Client: The target is DNA primase from Actinomycetaceae: MRATFPGVPLEMVRAPRWVRRVGKRPVRVNGRAASSTSPGTWATFAEVAASDWGSGFGFMLGDGFACVDLDNAVNEAGCVKLWAREVLELLPGGLVERSMSGTGLHVYGKYKERPGACFAWGDGRIEFYSRARFIAMTGDFLNEVETLPDFKGGGFEWEFLLA

The starting nanobody, numbered sequentially along its chain, is: QVQLQESGGGLVQAGGSLRVSCAASGRTLRDYTMAWFRQAPGKEREFLAAMFNGSNINYGDSVRGRFTISRDYAKNSVDLQLDGLRPEDTAVYYCAAALFLPPGRPEDEYSYWGQGTQVTVSS

The predicted pose of the binder on its target:
Amino acid sequence: MRATFPGVPLEMVRAPRWVRRVGKRPVRVNGRAASSTSPGTWATFAEVAASDWGSGFGFMLGDGFACVDLDNAVNEAGCVKLWAREVLELLPGGLVERSMSGTGLHVYGKYKERPGACFAWGDGRIEFYSRARFIAMTGDFLNEVETLPDFKGGGFEWEFLLA
Amino acid sequence: QVQLQESGGGLVQAGGSLRVSCAASGRTLRDYTMAWFRQAPGKEREFLAAMFNGSNINYGDSVRGRFTISRDYAKNSVDLQLDGLRPEDTAVYYCAAALFLPPGRPEDEYSYWGQGTQVTVSS
Repeated sequence: MRATFPGVPLEMVRAPRWVRRVGKRPVRVNGRAASSTSPGTWATFAEVAASDWGSGFGFMLGDGFACVDLDNAVNEAGCVKLWAREVLELLPGGLVERSMSGTGLHVYGKYKERPGACFAWGDGRIEFYSRARFIAMTGDFLNEVETLPDFKGGGFEWEFLLA
Repeated sequence: QVQLQESGGGLVQAGGSLRVSCAASGRTLRDYTMAWFRQAPGKEREFLAAMFNGSNINYGDSVRGRFTISRDYAKNSVDLQLDGLRPEDTAVYYCAAALFLPPGRPEDEYSYWGQGTQVTVSS
């Protein structure tokens, strides 16, 4: 059976923003390099699901798709750290995914395109991306969502990201 | 911003049943573990049950088989069905919630607590 990606919201599935990946490196469905700034290198979900190239899937942010990347957010027991749970409370309804390393979290939602941001928080790091950025997706989701939330409404925007 | 309110407590005879409910307000608690604890006078607070979803449920040993936790995600609530009640089940029953917490973690890891509802079991 070819790889499936349960838990991916329909709005993401329908977006032609998919690639394969080799580790954290994006590749096209034919194995050639893909670029987060060259949409011609991306594919539909059906096309990446049919491809055997690489070790998994990636998604290209932009056009309202955004991701908050929480680094060092999960302890060795596999529990989400307190500081990370506090950040997640500012991102209600976000689709939460464990990263490839198992110590980080990807939180998917909707936000306008803007330059990325990166800053220390707790004993980890928060990164925000909403354009021209590859995210290595693992499919290791902590929750289920049907619709990605607008991050604007969660309080996160006014505290730190737009300073 | 998250508020929890228990209801359904009261007086019941030994051997009887009661259903306590916890309604959450302020936000949808779909991604929270919701839990029930109780505390009788002069005793430590006791874990009863916790639930993230239908596949992630944990019960305390003293109530396993007699109490059943369930959630109604549309109503943003968690219930505890109390069956086969005994006088020693007399206590204040508390609802608690924490975001992305595995069921069965200690009480000090819960972020939100209700005010409690009294359950009294007469002999």

Consultant: All structures and binding effects here are computed estimates that still need experimental confirmation.

Client: The first design is R27H+A98W. Binder Arg27 forms a salt bridge with target Glu89 and hydrogen-bonds to its backbone, while Ala98 grazes target Arg85. Does binding go down?

Consultant: Yes, predicted binding falls sharply, and no reliable pose emerges. Histidine probably lacks the reach and charge for Glu89, or tryptophan may be too bulky. The starting design remains the incumbent, the best so far.

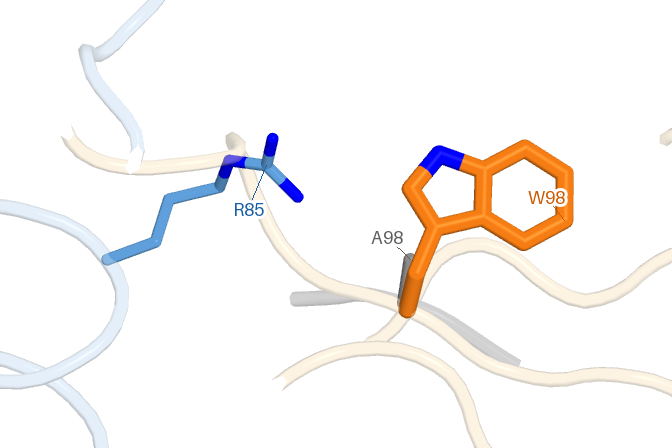
A98W overlaid on the earlier pose near target Arg85, with the old side chain gray, the new one orange and the target blue. Each close-up shows one of several predicted models, with close polar atoms joined by dashes; the text goes by what most predictions agree on, which may be fewer bonds.

Client: Binder Arg30 just brushes target Glu144, and Asp108 has no lasting contact. Is R30K+D108E neutral for binding?

Consultant: No, it is predicted to be beneficial, and both changes enter the incumbent. Lys30 hydrogen-bonds to the backbone of target Glu144, while Glu108 finds no steady partner. The shorter lysine may suit that loop better, though its effect is not isolated.

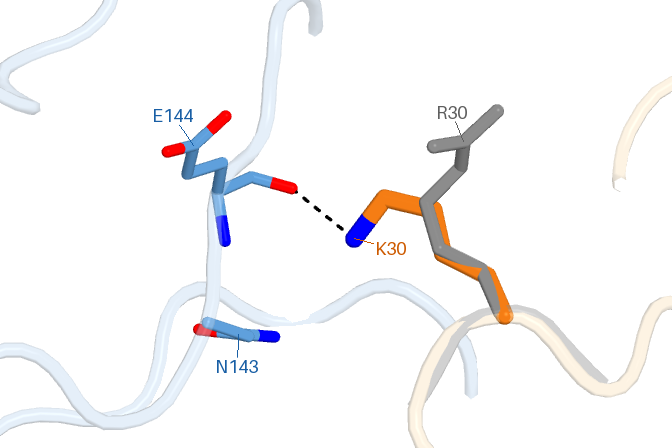
R30K beside target Asn143 and Glu144.

Client: Neither Thr28 nor Met34 of the binder consistently touches the target. With T28S+M34V, is the complex more or less stable?

Consultant: More stable in the model, so this becomes the incumbent. Ser28 and Val34 make no steady contacts either, which leaves the gain unexplained.

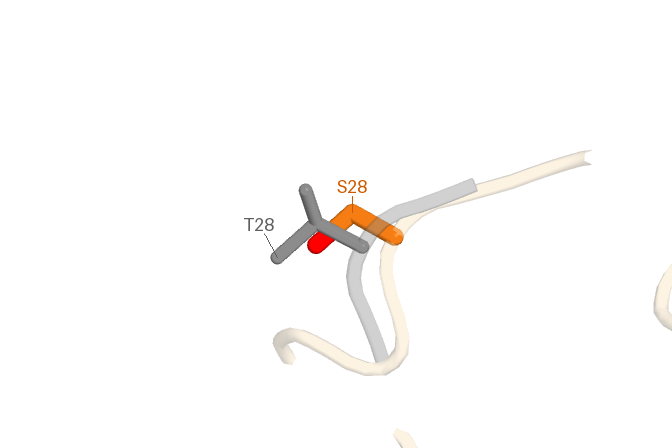
T28S, with no target residue near enough to draw.

Client: Binder Leu99 rests against target Leu88 and Glu89, and Tyr112 against that same glutamate. Would L99V+Y112D be a step backward?

Consultant: Yes, predicted binding worsens greatly, and the incumbent stays. The new contacts are uncertain, but valine may fall short of the target helix, and aspartate could repel Glu89.

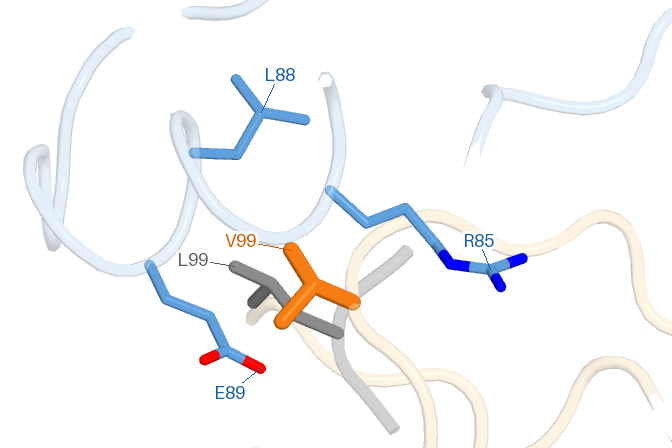
L99V with target Arg85, Leu88 and Glu89.

Client: Binder Phe52 skims target Leu142, while Phe100 nestles among target Leu88, Val96, Leu142 and Asn143. Does F52M+F100V improve affinity?

Consultant: No, computed affinity drops steeply, with no dependable pose, so neither change is kept. Valine plausibly cannot fill the largely hydrophobic patch that the ring covers, though Met52 may contribute.

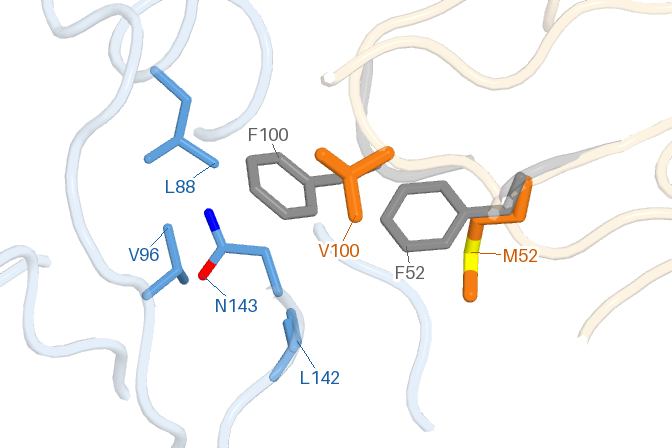
F52M+F100V overlaid on the earlier pose, with target Leu88, Val96, Leu142 and Asn143.

Client: Binder Asp31 lies against target Asn143 and hydrogen-bonds to it, and Tyr32 does likewise with target Glu89. After D31Y+Y32F, does binding go down?

Consultant: Yes, far down in the prediction, and the incumbent holds. The binder cannot be placed reliably. Phenylalanine lacks the hydroxyl for Glu89, and tyrosine replaces a compact hydrogen-bond acceptor with a large ring, so both polar links may be lost.

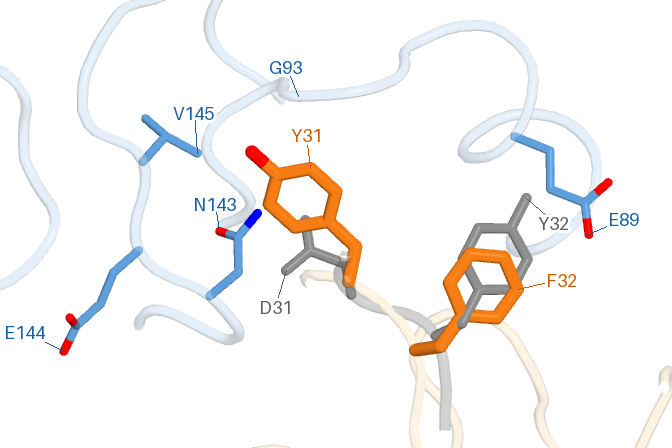
D31Y+Y32F with target Glu89, Asn143 and Glu144.

Client: Binder Phe100 sits in the patch around target Leu88 and Val96, and Arg105 hardly reaches target Cys79. Is F100Y+R105T neutral?

Consultant: No, it is modelled as highly detrimental and is dropped. No trustworthy pose shows why. Burying a hydroxyl among hydrophobic side chains could be costly, but losing the arginine may matter too.

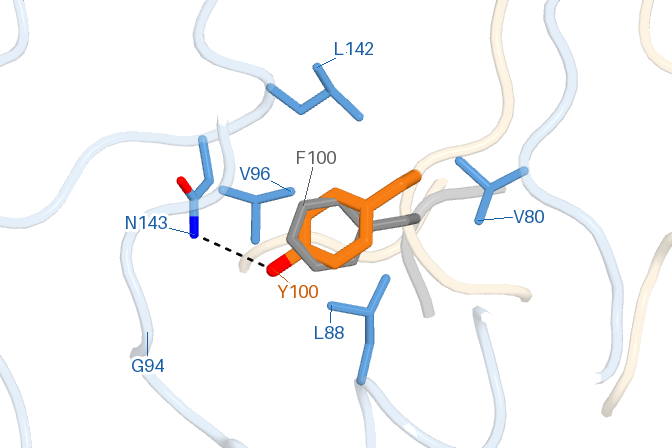
F100Y among target Val80, Leu88, Val96 and Leu142.

Client: Binder Ala98 lightly touches target Arg85, and Leu99 leans on target Leu88 and Glu89. Would A98W+L99Q make the complex more or less stable?

Consultant: Much less stable, by prediction, so the incumbent stands. The binding geometry is unresolved; tryptophan may crowd the helix, while polar glutamine is probably a poor partner for Leu88.

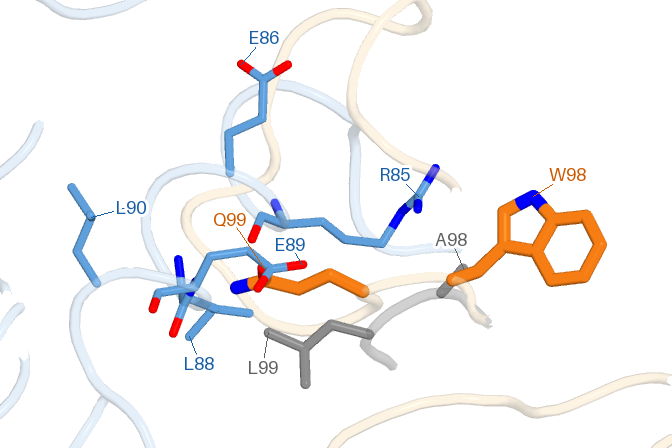
A98W+L99Q overlaid on the earlier pose, with target Arg85, Leu88 and Glu89.

Client: D31Y+L99E replaces the binder's hydrogen bond partner for target Asn143 and its leucine against target Leu88 and Glu89. Is that a step backward?

Consultant: Yes, a large one in computed binding, and it is set aside without a credible pose. Glu99 would bring negative charge close to Glu89, and Tyr31 may forfeit the bond to Asn143.

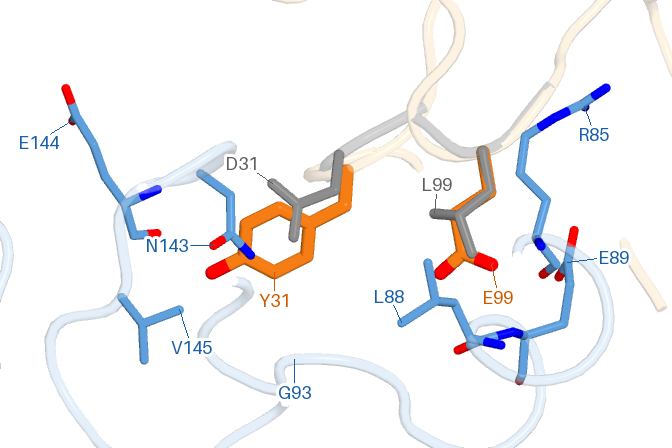
D31Y+L99E overlaid on the earlier pose, with target Leu88, Glu89 and Asn143.

Client: Binder Tyr32 hydrogen-bonds to target Glu89, which binder Leu99 also touches. Can you tell me whether Y32H+L99K improves affinity?

Consultant: It does not: expected affinity plunges, and the incumbent is unchanged. Lysine might seem a natural partner for glutamate, but no convincing complex appears. The site seems to need leucine's hydrophobic surface, tyrosine's reach, or both.

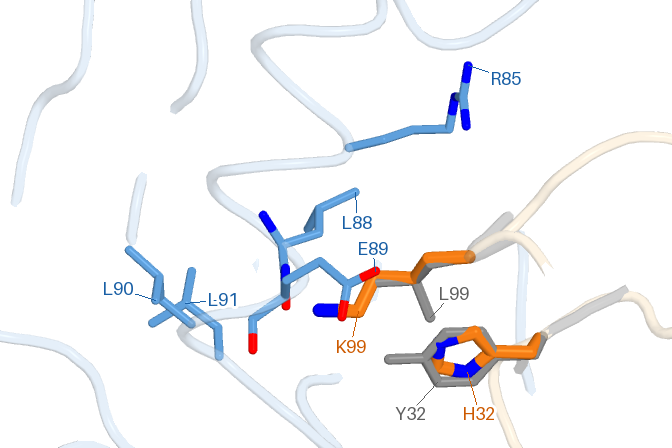
Y32H+L99K overlaid on the earlier pose, with target Arg85, Leu88 and Glu89.

Client: Y32R+E109W alters that same tyrosine on target Glu89, along with binder Glu109, which only grazes target Arg85. Does binding decline?

Consultant: Yes, predicted binding declines severely, so both are discarded. The contacts cannot be assigned. Flexible arginine may not reproduce the ring's fit despite its favorable charge, and Trp109 adds bulk while removing an acid near Arg85.

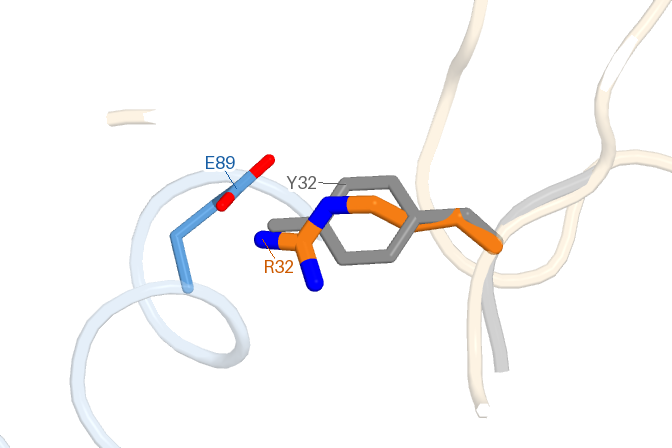
Y32R overlaid on the earlier pose beside target Glu89.

Client: Binder Tyr32 holds target Glu89, and Phe100 covers the patch around target Val96. Is Y32W+F100V neutral as far as binding goes?

Consultant: No, it is predicted to be very harmful and is not adopted. The pose is again uncertain. Tryptophan is aromatic but places its hydrogen-bond donor differently, and valine probably leaves the patch underfilled.

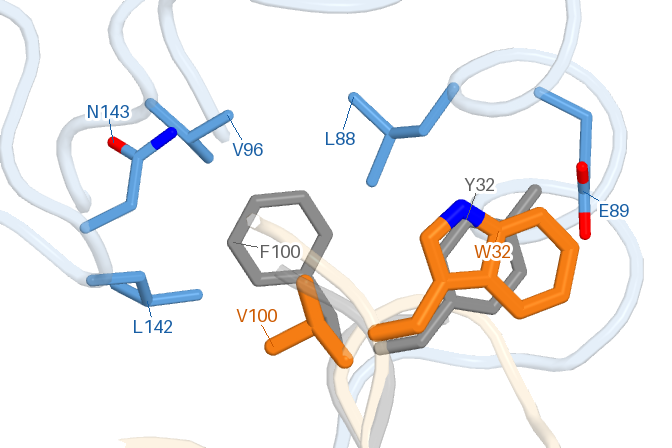
Y32W+F100V overlaid on the earlier pose, with target Leu88, Glu89, Val96 and Leu142.

Client: Binder Asp31 hydrogen-bonds to target Asn143, and Leu101 has marginal contact with target Arg85. If D31V+L101Y goes in, is the complex more or less stable?

Consultant: Far less stable as modelled, so the incumbent remains. There is no secure pose, but valine's side chain cannot hydrogen-bond to Asn143, and the larger Tyr101 may fit poorly.

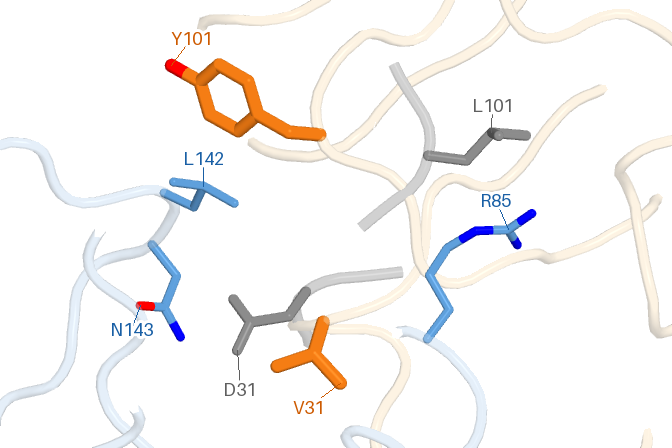
D31V+L101Y overlaid on the earlier pose, with target Arg85, Leu142 and Asn143.

Client: Binder Arg27 grips both the side chain and backbone of target Glu89, and Leu99 lies on target Leu88 and Glu89. Would R27K+L99N set the binder back?

Consultant: Yes, computed binding is much worse, and neither change carries forward. With the pose in doubt, I can only infer that lysine keeps the charge without arginine's double grip, or that asparagine sacrifices hydrophobic packing.

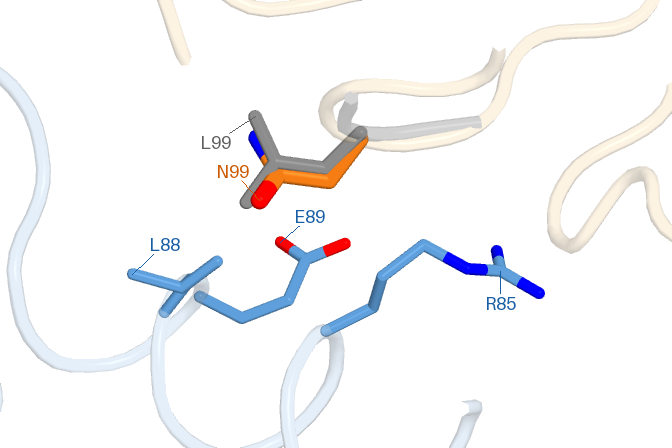
L99N overlaid on the earlier pose, with target Arg85, Leu88 and Glu89.

Client: Binder Ala98 scarcely meets target Arg85, and Pro103 has no persistent contact. Does A98V+P103A improve affinity?

Consultant: Yes, predicted affinity improves, making this the incumbent. Val98 packs against Arg85, and binder Leu101 now settles onto target Cys79 and Arg85. Ala103 has no steady contact. Valine may fill a gap too small for tryptophan, or removing proline may let the loop adjust; the two effects cannot be separated.

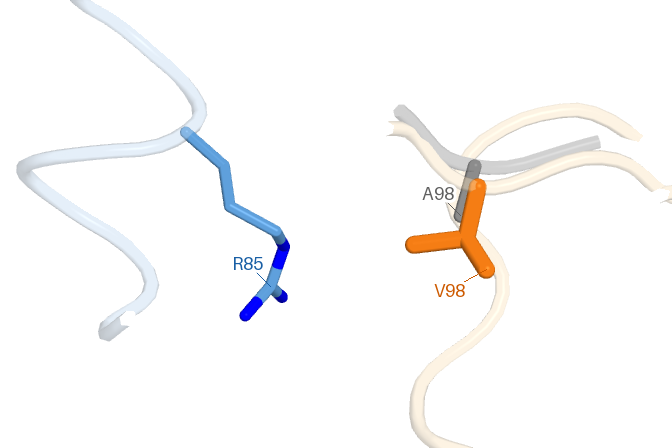
A98V beside target Arg85.

Client: Which design is best overall?

Consultant: The one carrying T28S+R30K+M34V+A98V+P103A+D108E. It is predicted to bind far better than the start, with a confidently modelled interface: QVQLQESGGGLVQAGGSLRVSCAASGRSLKDYTVAWFRQAPGKEREFLAAMFNGSNINYGDSVRGRFTISRDYAKNSVDLQLDGLRPEDTAVYYCAAVLFLPAGRPEEEYSYWGQGTQVTVSS

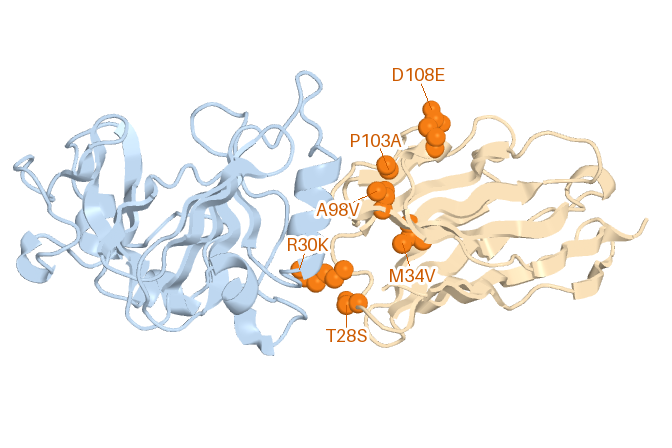
The final complex, with the target pale blue, the binder pale orange and side chains that differ from the start as orange spheres.

Client: What does this target want from a binder?

Consultant: The predictions favor polar contacts beside a hydrophobic center. Target Glu89 takes a salt bridge from binder Arg27 and hydrogen bonds from Tyr32 and Tyr112. On the target's neighboring loop, Asn143 pairs with binder Asp31, and the Glu144 backbone with binder Lys30.

In the binder's CDR3 loop, they favor leucine at 99 against the target helix and phenylalanine at 100 among target Leu88, Val96 and Leu142. A modest hydrophobic side chain at 98 joins Leu101 on target Arg85, while binder Leu101, Pro102 and Arg105 cover target Cys79.

They disfavor designs with tryptophan at 98, shorter or polar residues at 99, valine or tyrosine at 100, acids near target Glu89, or replacements for binder Arg27, Asp31 or Tyr32. Since the changes come in pairs, each individual warning is an inference. Overall, the predictions favor preserving the central contacts and making small changes around their edges.